Interviewer: A lone cysteine sits at the end of the last helix of our target, a phage ABA sandwich domain-containing protein from Janthinobacterium. The target sequence is: MKNHENKIAANKRLAELLGWTNIAEVGGALVGTPPAGAAESRGQALVPDWMSDWAAAGLLVVEHRVDLEWSHDGQDVVAIINRSDMYGKFPVLLGDFSTPDEAARAAVVRAVTELVGCS

The binder is a nanobody, numbered sequentially like the target, and it starts as: EVQLVESGGGLVQPGGSLRLSCAASGFTFSEYVMSWVRQAPGKGLEWVATIHDTGNLMYYVDSVKGRFTISRDNAKKSLYLQMNSLRAEDTAVYYCARLKTKNLKPMSPSDIDHRGQGTLVTVSS

Here is the predicted structure of the unmutated complex.
């Protein structure tokens, strides 16, 4: 499915921006060297699967205060950045994804990826 | 050659609205972070708003947040500033600026690599 390749690419891009290095795809998952302190950088770890796993995506939501808005017509879910100095909306078409959960996580990942890339 | 041409300025009463436009040419517009900056008579340059190259993330100076909206249309190579609830202190020449950096909070005028000739906005009762 084309969505699997899109998930890997989205997760890889966010991981790179967060400081992960040596990222490789192994058996449909991403592994790499985490950006954590010296103790955590001793070996490889799994990159969080933000695109597929609410436990991972939920941490992004809390850390970056991402809001979710569902369009009235049922076609979009929108991740929203609304801070004192920054504002952005990141719509995702529900029809492009197998489930509303996947669409919502994709919207969150898009928003956080762009926010971190602008710093 | 890079060109940025602003339009839409004019005289307006306090509380009024204006929409500024900037036509870009001579470069790949969709690759650049863009800003509106302004210069009031006798004063230095002030950052107003910045928009990411995707058009999805924006920064606003506090004095205009909630009143001004920056937007872009990458297909038309155009940058816009919708200004609502205008105040006398918004009177300035407004410039469309192309930035050297991807950061939305530019730190100095040296972050601008090109700007237009500007369009005058006068807010007067």

How are its variants judged?

Designer: Each carries mutations in the binder and is compared with the incumbent, the best design so far. The structures are predictions, and every verdict on binding is computed from them rather than measured.

Interviewer: The start has no reliable placement on the target, so its contacts are unknown. Is the T54→K/M58→Y variant, altered in CDR2, a stronger or weaker binder?

Designer: Weaker, by prediction. Both side chains grow, but this variant cannot be placed reliably either, so no contact explains the drop.

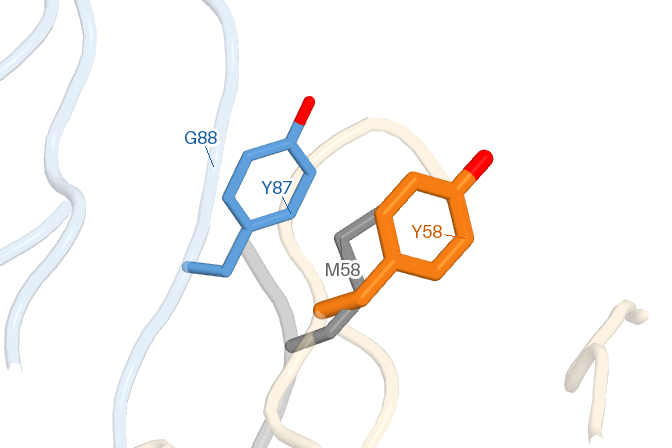
M58→Y is shown with target Y87 and G88, the old side chain in gray, the new in orange and target residues in blue. Throughout, dashed lines are the polar contacts of just the one model drawn; the text counts only contacts that most of the models share.

Interviewer: H52→Y/N56→S also changes CDR2 residues with no known partners. Should I worry about binding?

Designer: Yes, it is predicted to worsen. Position 52 gets a larger ring and 56 a shorter polar group, but where they sit against the target is unresolved.

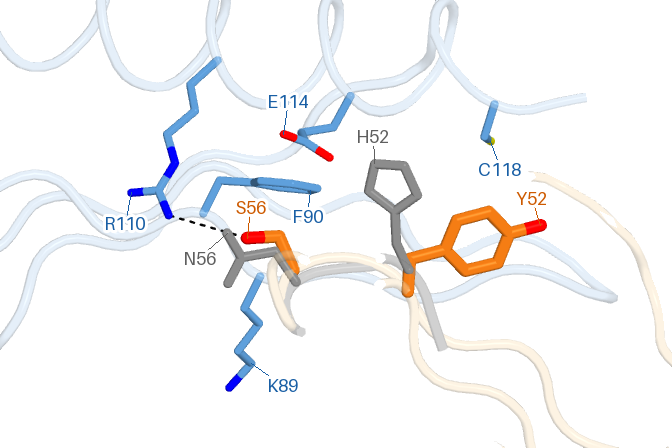
H52→Y/N56→S appears with target K89, F90, R110, E114 and C118.

Interviewer: Does H52→Y tend to improve or spoil binding when paired with N103→D in CDR3?

Designer: The pair tends to spoil it in the model. With no trustworthy complex, I cannot separate the effect of the tyrosine from that of the added negative charge.

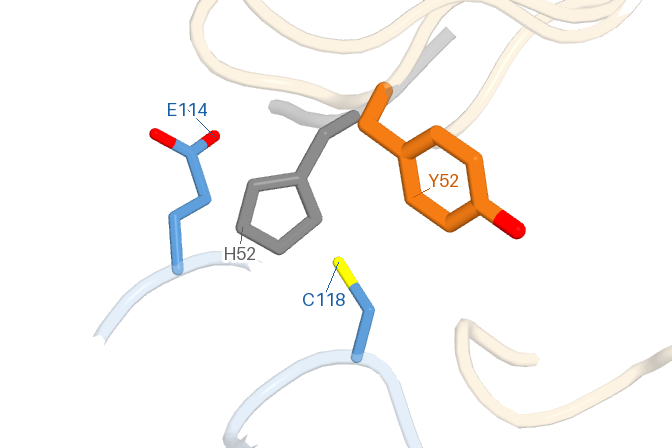
H52→Y is drawn with target E114 and C118.

Interviewer: Is binding preserved, improved or reduced following L57→Y/K105→N, in CDR2 and CDR3 respectively?

Designer: Reduced, the prediction says. An aliphatic side chain turns aromatic and a positive charge disappears, but the docking is too uncertain to blame either.

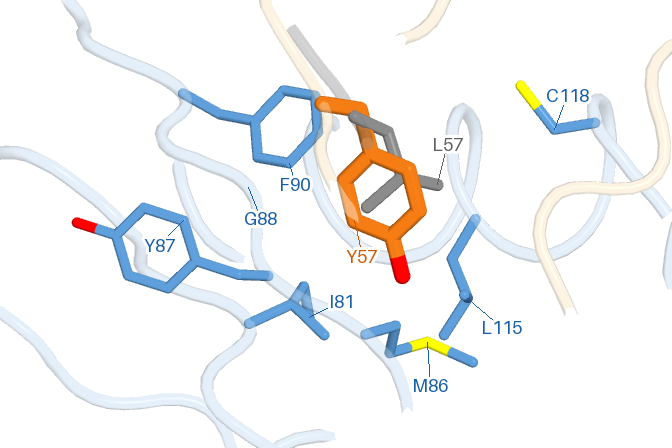
L57→Y is shown with target I81, M86, F90, L115 and C118.

Interviewer: What does M58→G/L104→D, in those same loops, do to affinity?

Designer: It lowers the expected affinity. Giving up two hydrophobic side chains could leave less surface to bury, though there is no dependable geometry to support that idea.

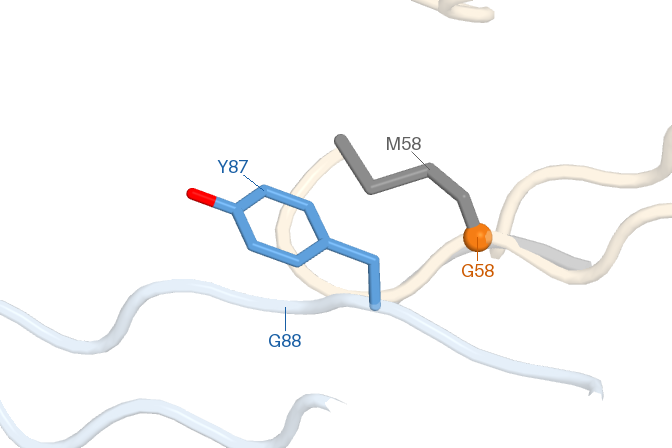
M58→G appears with target Y87 and G88.

Interviewer: Is H52→R/L57→T, both in CDR2, stronger or weaker than the incumbent?

Designer: Weaker, as computed. Position 52 becomes long and charged, and 57 smaller and more polar. The binding mode remains undefined, and so does the cause.

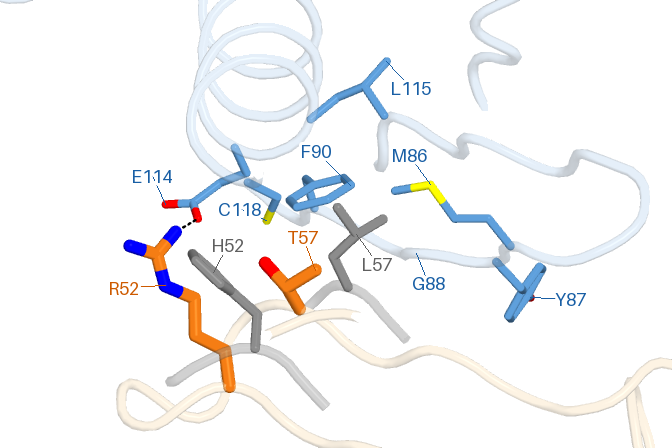
H52→R/L57→T is drawn with target M86, F90, E114, L115 and C118.

Interviewer: H52→Y/L104→W adds aromatic bulk to CDR2 and CDR3. Is binding at risk?

Designer: Yes, it is predicted to suffer, again without a credible complex to explain why. Every pairing with Y52 so far falls behind the start, which remains the incumbent.

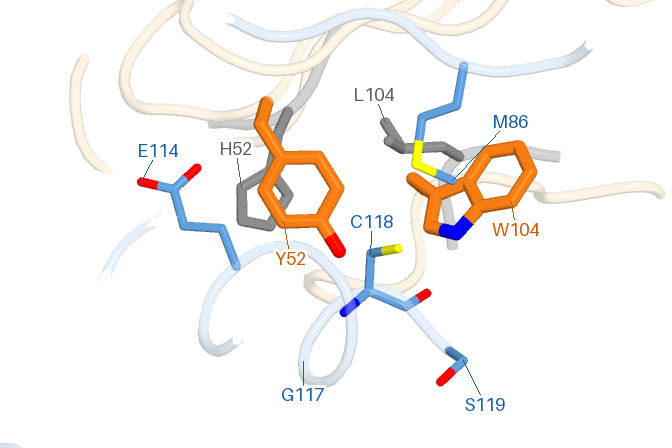
H52→Y/L104→W is shown with target M86, E114, G117, C118 and S119.

Interviewer: Does H52→S/K105→R, again spanning both loops, tend to improve or spoil binding?

Designer: It improves predicted binding by a large margin and becomes the incumbent. The binder now has a defined placement: S52 hydrogen-bonds to E114 on the target's helix, while R105 forms a salt bridge with target D85 and rests against target M86. A small hydroxyl side chain may fit beside the glutamate where a ring cannot, but this variant alone cannot divide the credit.

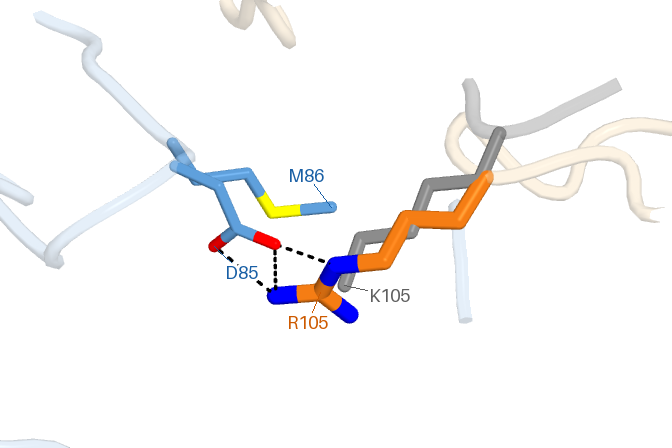
K105→R appears with target D85 and M86.

Interviewer: Binder N103 only grazes target C118 and S119, while R105 holds that salt bridge. Is binding preserved, improved or reduced following N103→W/R105→N?

Designer: Reduced, in the model. W103 lies more fully against target C118 and S119, but N105 makes no lasting contact. The extra packing probably cannot repay the lost charge pair.

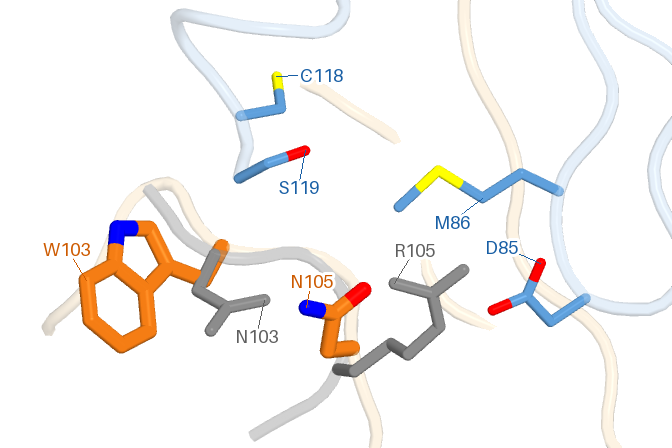
N103→W/R105→N is drawn with target D85, M86, C118 and S119.

Interviewer: Binder N56 leans on target F90, and R105 on target D85 and M86. What does N56→H/R105→K do to affinity?

Designer: It leaves predicted affinity about level, so the incumbent stays. H56 still meets F90, and K105 keeps both the salt bridge and the packing. Either long, positive side chain seems to serve. That suggests S52 matters more in the earlier gain, although the change at 56 clouds the comparison.

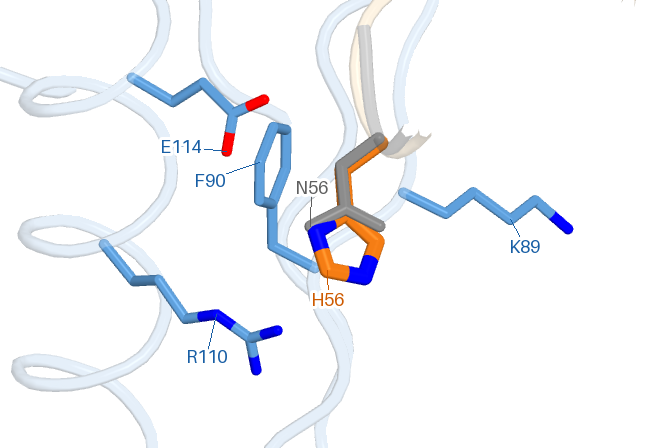
N56→H is shown with target K89, F90, R110 and E114.

Interviewer: Binder L57 nestles among target I81, M86, F90, E114, L115 and C118, and binder Y59 lies against target D85. Is L57→S/Y59→F stronger or weaker?

Designer: Weaker by prediction, and the binder docks differently. S57 touches only target F90, while F59 now meets target M86, G88, F90, E114 and C118. Serine is presumably too small and polar for the largely hydrophobic patch between strand and helix, and the binder may shift to cover it with phenylalanine.

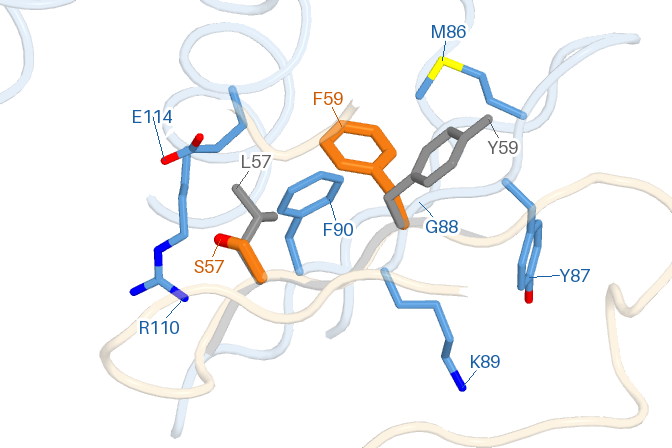
L57→S/Y59→F appears with target M86, G88, F90 and E114, the old binder superimposed on the new pose.

Interviewer: Binder T54 both hydrogen-bonds to and presses against target E114, and R105 pairs with target D85. Should I worry about T54→S/R105→P?

Designer: Yes, binding is expected to worsen. S54 keeps the hydrogen bond but, lacking threonine's methyl, loses the packing. P105 merely brushes target M86. The missing salt bridge is a likely cost, and proline may also constrain CDR3, though either mutation could contribute.

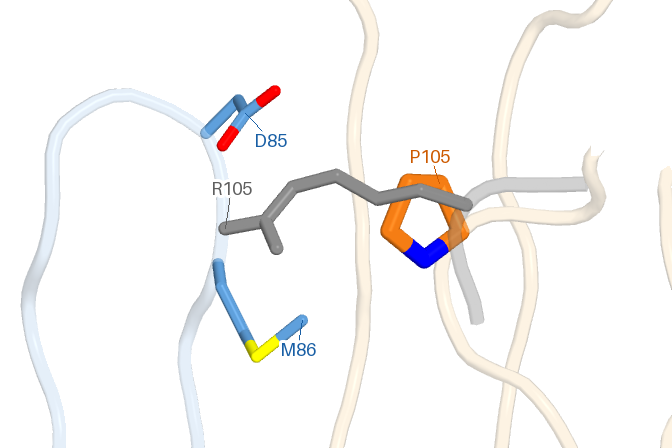
R105→P is drawn with target D85 and M86.

Interviewer: Binder S52 bonds to target E114, and N56 touches target F90. Does S52→R/N56→P tend to improve or spoil binding?

Designer: It spoils modelled binding severely, and the binder no longer has a reliable placement. Arginine might seem a natural partner for glutamate, but there may be no room for it. Proline also removes a backbone NH and could distort CDR2. Without contacts, both explanations are guesses.

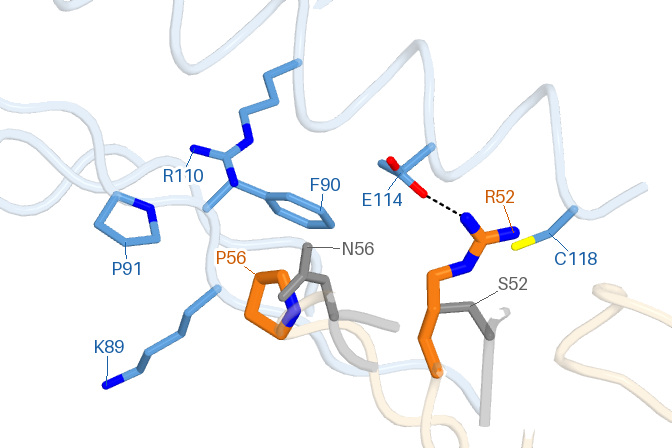
S52→R/N56→P is shown with target K89, F90, P91, E114 and C118.

Interviewer: Binder Y59 rests on target D85, and N103 skims target C118 and S119. Is binding preserved, improved or reduced following Y59→H/N103→R?

Designer: Improved, by prediction, and both mutations carry forward. H59 keeps the contact with D85 and adds a hydrogen bond to it, while R103 settles against S119. A ring NH may be better placed for the carboxylate than tyrosine's distant hydroxyl, though arginine's longer reach could help too.

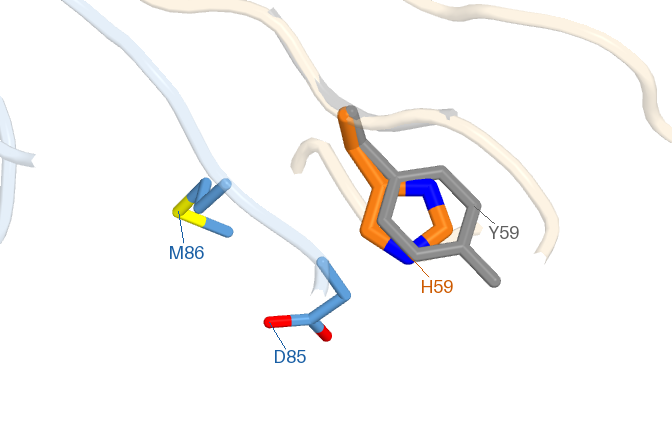
Y59→H appears with target D85 and M86.

Interviewer: Binder M58 shares a backbone hydrogen bond with target Y87 and also lies against it, while R103 touches target S119. What does M58→I/R103→N do to affinity?

Designer: It reduces the computed affinity. I58 retains the backbone bond but loses the packing, whereas N103 still reaches S119. That points tentatively to position 58, where flexible methionine may follow the tyrosine's surface better than branched isoleucine.

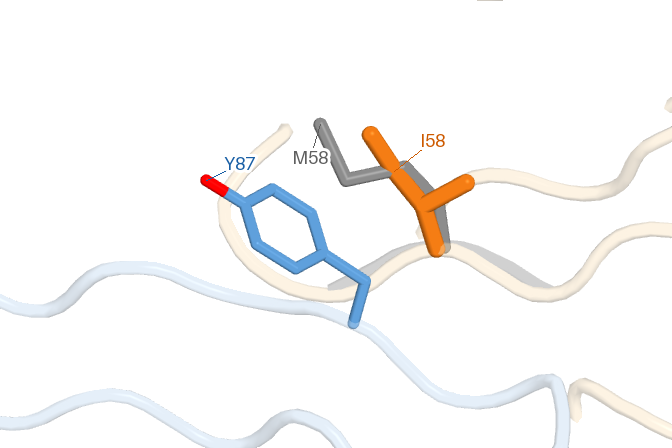
M58→I is drawn with target Y87.

Interviewer: Binder H59 bonds to target D85, and M107 in CDR3 has no consistent partner on the target. Is H59→W/M107→K stronger or weaker than the incumbent?

Designer: Stronger in the prediction, so it takes over. W59 keeps the hydrogen bond and packing with D85 and extends to target M86. K107 makes no steady contact, and binder R103 comes away from target S119. Tryptophan plausibly helps by combining a ring NH with a broader hydrophobic face, but an indirect effect of K107 is possible.

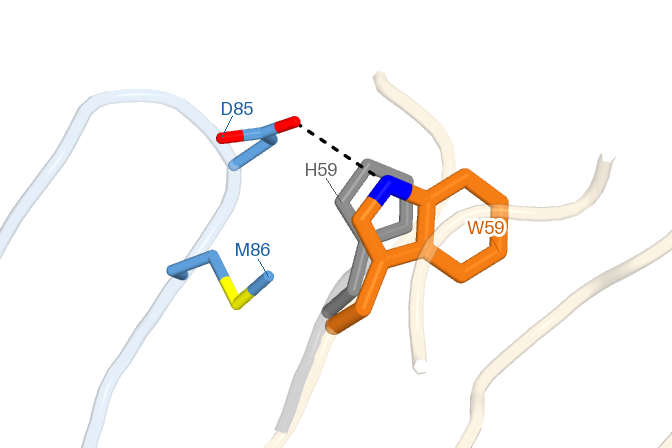
H59→W is shown with target D85 and M86.

Interviewer: Binder L57 fills the hydrophobic patch, and M58 lies along target Y87. Is L57→I/M58→T cause for worry?

Designer: Yes, predicted binding declines. I57 keeps most of leucine's neighbours but misses target I81, and T58 holds Y87 only through the backbone. Binder N56 gains a hydrogen bond to target E114, while framework K65 stops resting on target S84. Both new side chains branch close to the backbone, which may cost them reach.

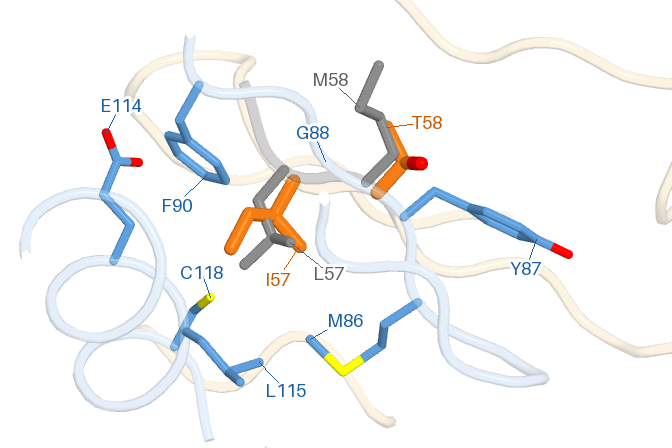
L57→I/M58→T appears with target M86, Y87, F90, L115 and C118.

Interviewer: Binder T54 bonds to target E114, and W59 engages target D85 and M86. Does T54→Y/W59→R tend to improve or spoil binding?

Designer: It tends to spoil it, as modelled. Y54 touches E114 without the hydrogen bond, while R59 contacts both of tryptophan's partners and forms a salt bridge with D85. Binder N56 gains a bond to the backbone of target K89, but binder L57 and K65 lose their packing against target E114 and S84, respectively. A bulky tyrosine may unseat CDR2 enough to outweigh the new charge pair, though neither mutation is isolated.

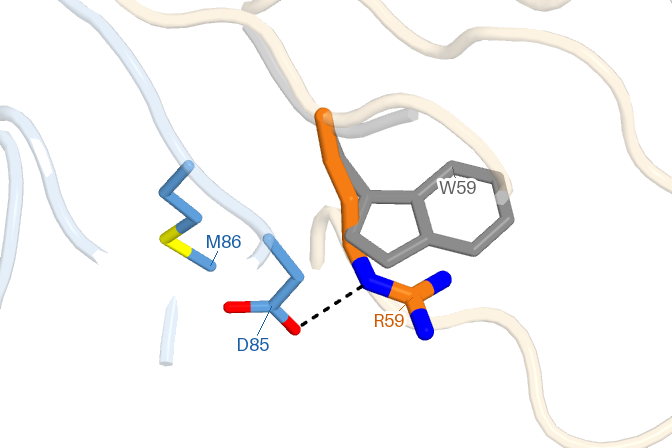
W59→R is drawn with target D85 and M86.

Interviewer: Which design ranks best overall?

Designer: The one carrying H52→S/Y59→W/N103→R/K105→R/M107→K. It is predicted to bind far better than the start, with moderate confidence in its interface. Its sequence is: EVQLVESGGGLVQPGGSLRLSCAASGFTFSEYVMSWVRQAPGKGLEWVATISDTGNLMWYVDSVKGRFTISRDNAKKSLYLQMNSLRAEDTAVYYCARLKTKRLRPKSPSDIDHRGQGTLVTVSS

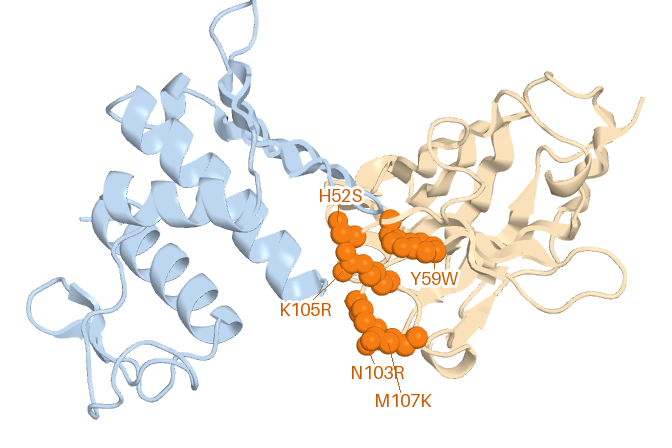
The whole final complex shows the target in pale blue and the binder in pale orange, with side chains that differ from the start as orange spheres.

Interviewer: What does this target want from a binder?

Designer: The predictions favor a CDR2 that runs along the target's strand and adjoining loop, with binder N56, M58 and framework Y60 making backbone hydrogen bonds to target K89, Y87 and D85. From there, leucine at 57 fills the patch between strand and helix, and methionine at 58 covers target Y87. Small hydroxyl side chains at 52 and 54 suit target E114, although binder D53 leaves a like charge nearby that no variant tests.

Around target D85 and M86, they favor a ring that can donate a hydrogen bond at 59, tryptophan in the best design, and arginine or lysine at 105. Binder L104 lies against target M86 and the lone cysteine, C118, and also bonds to that cysteine's backbone.

They disfavor bulk at 52 or 54, proline at 56, replacing L57, M58 or L104, and losing the positive charge at 105. Because the mutations come in pairs, each of these preferences remains an inference.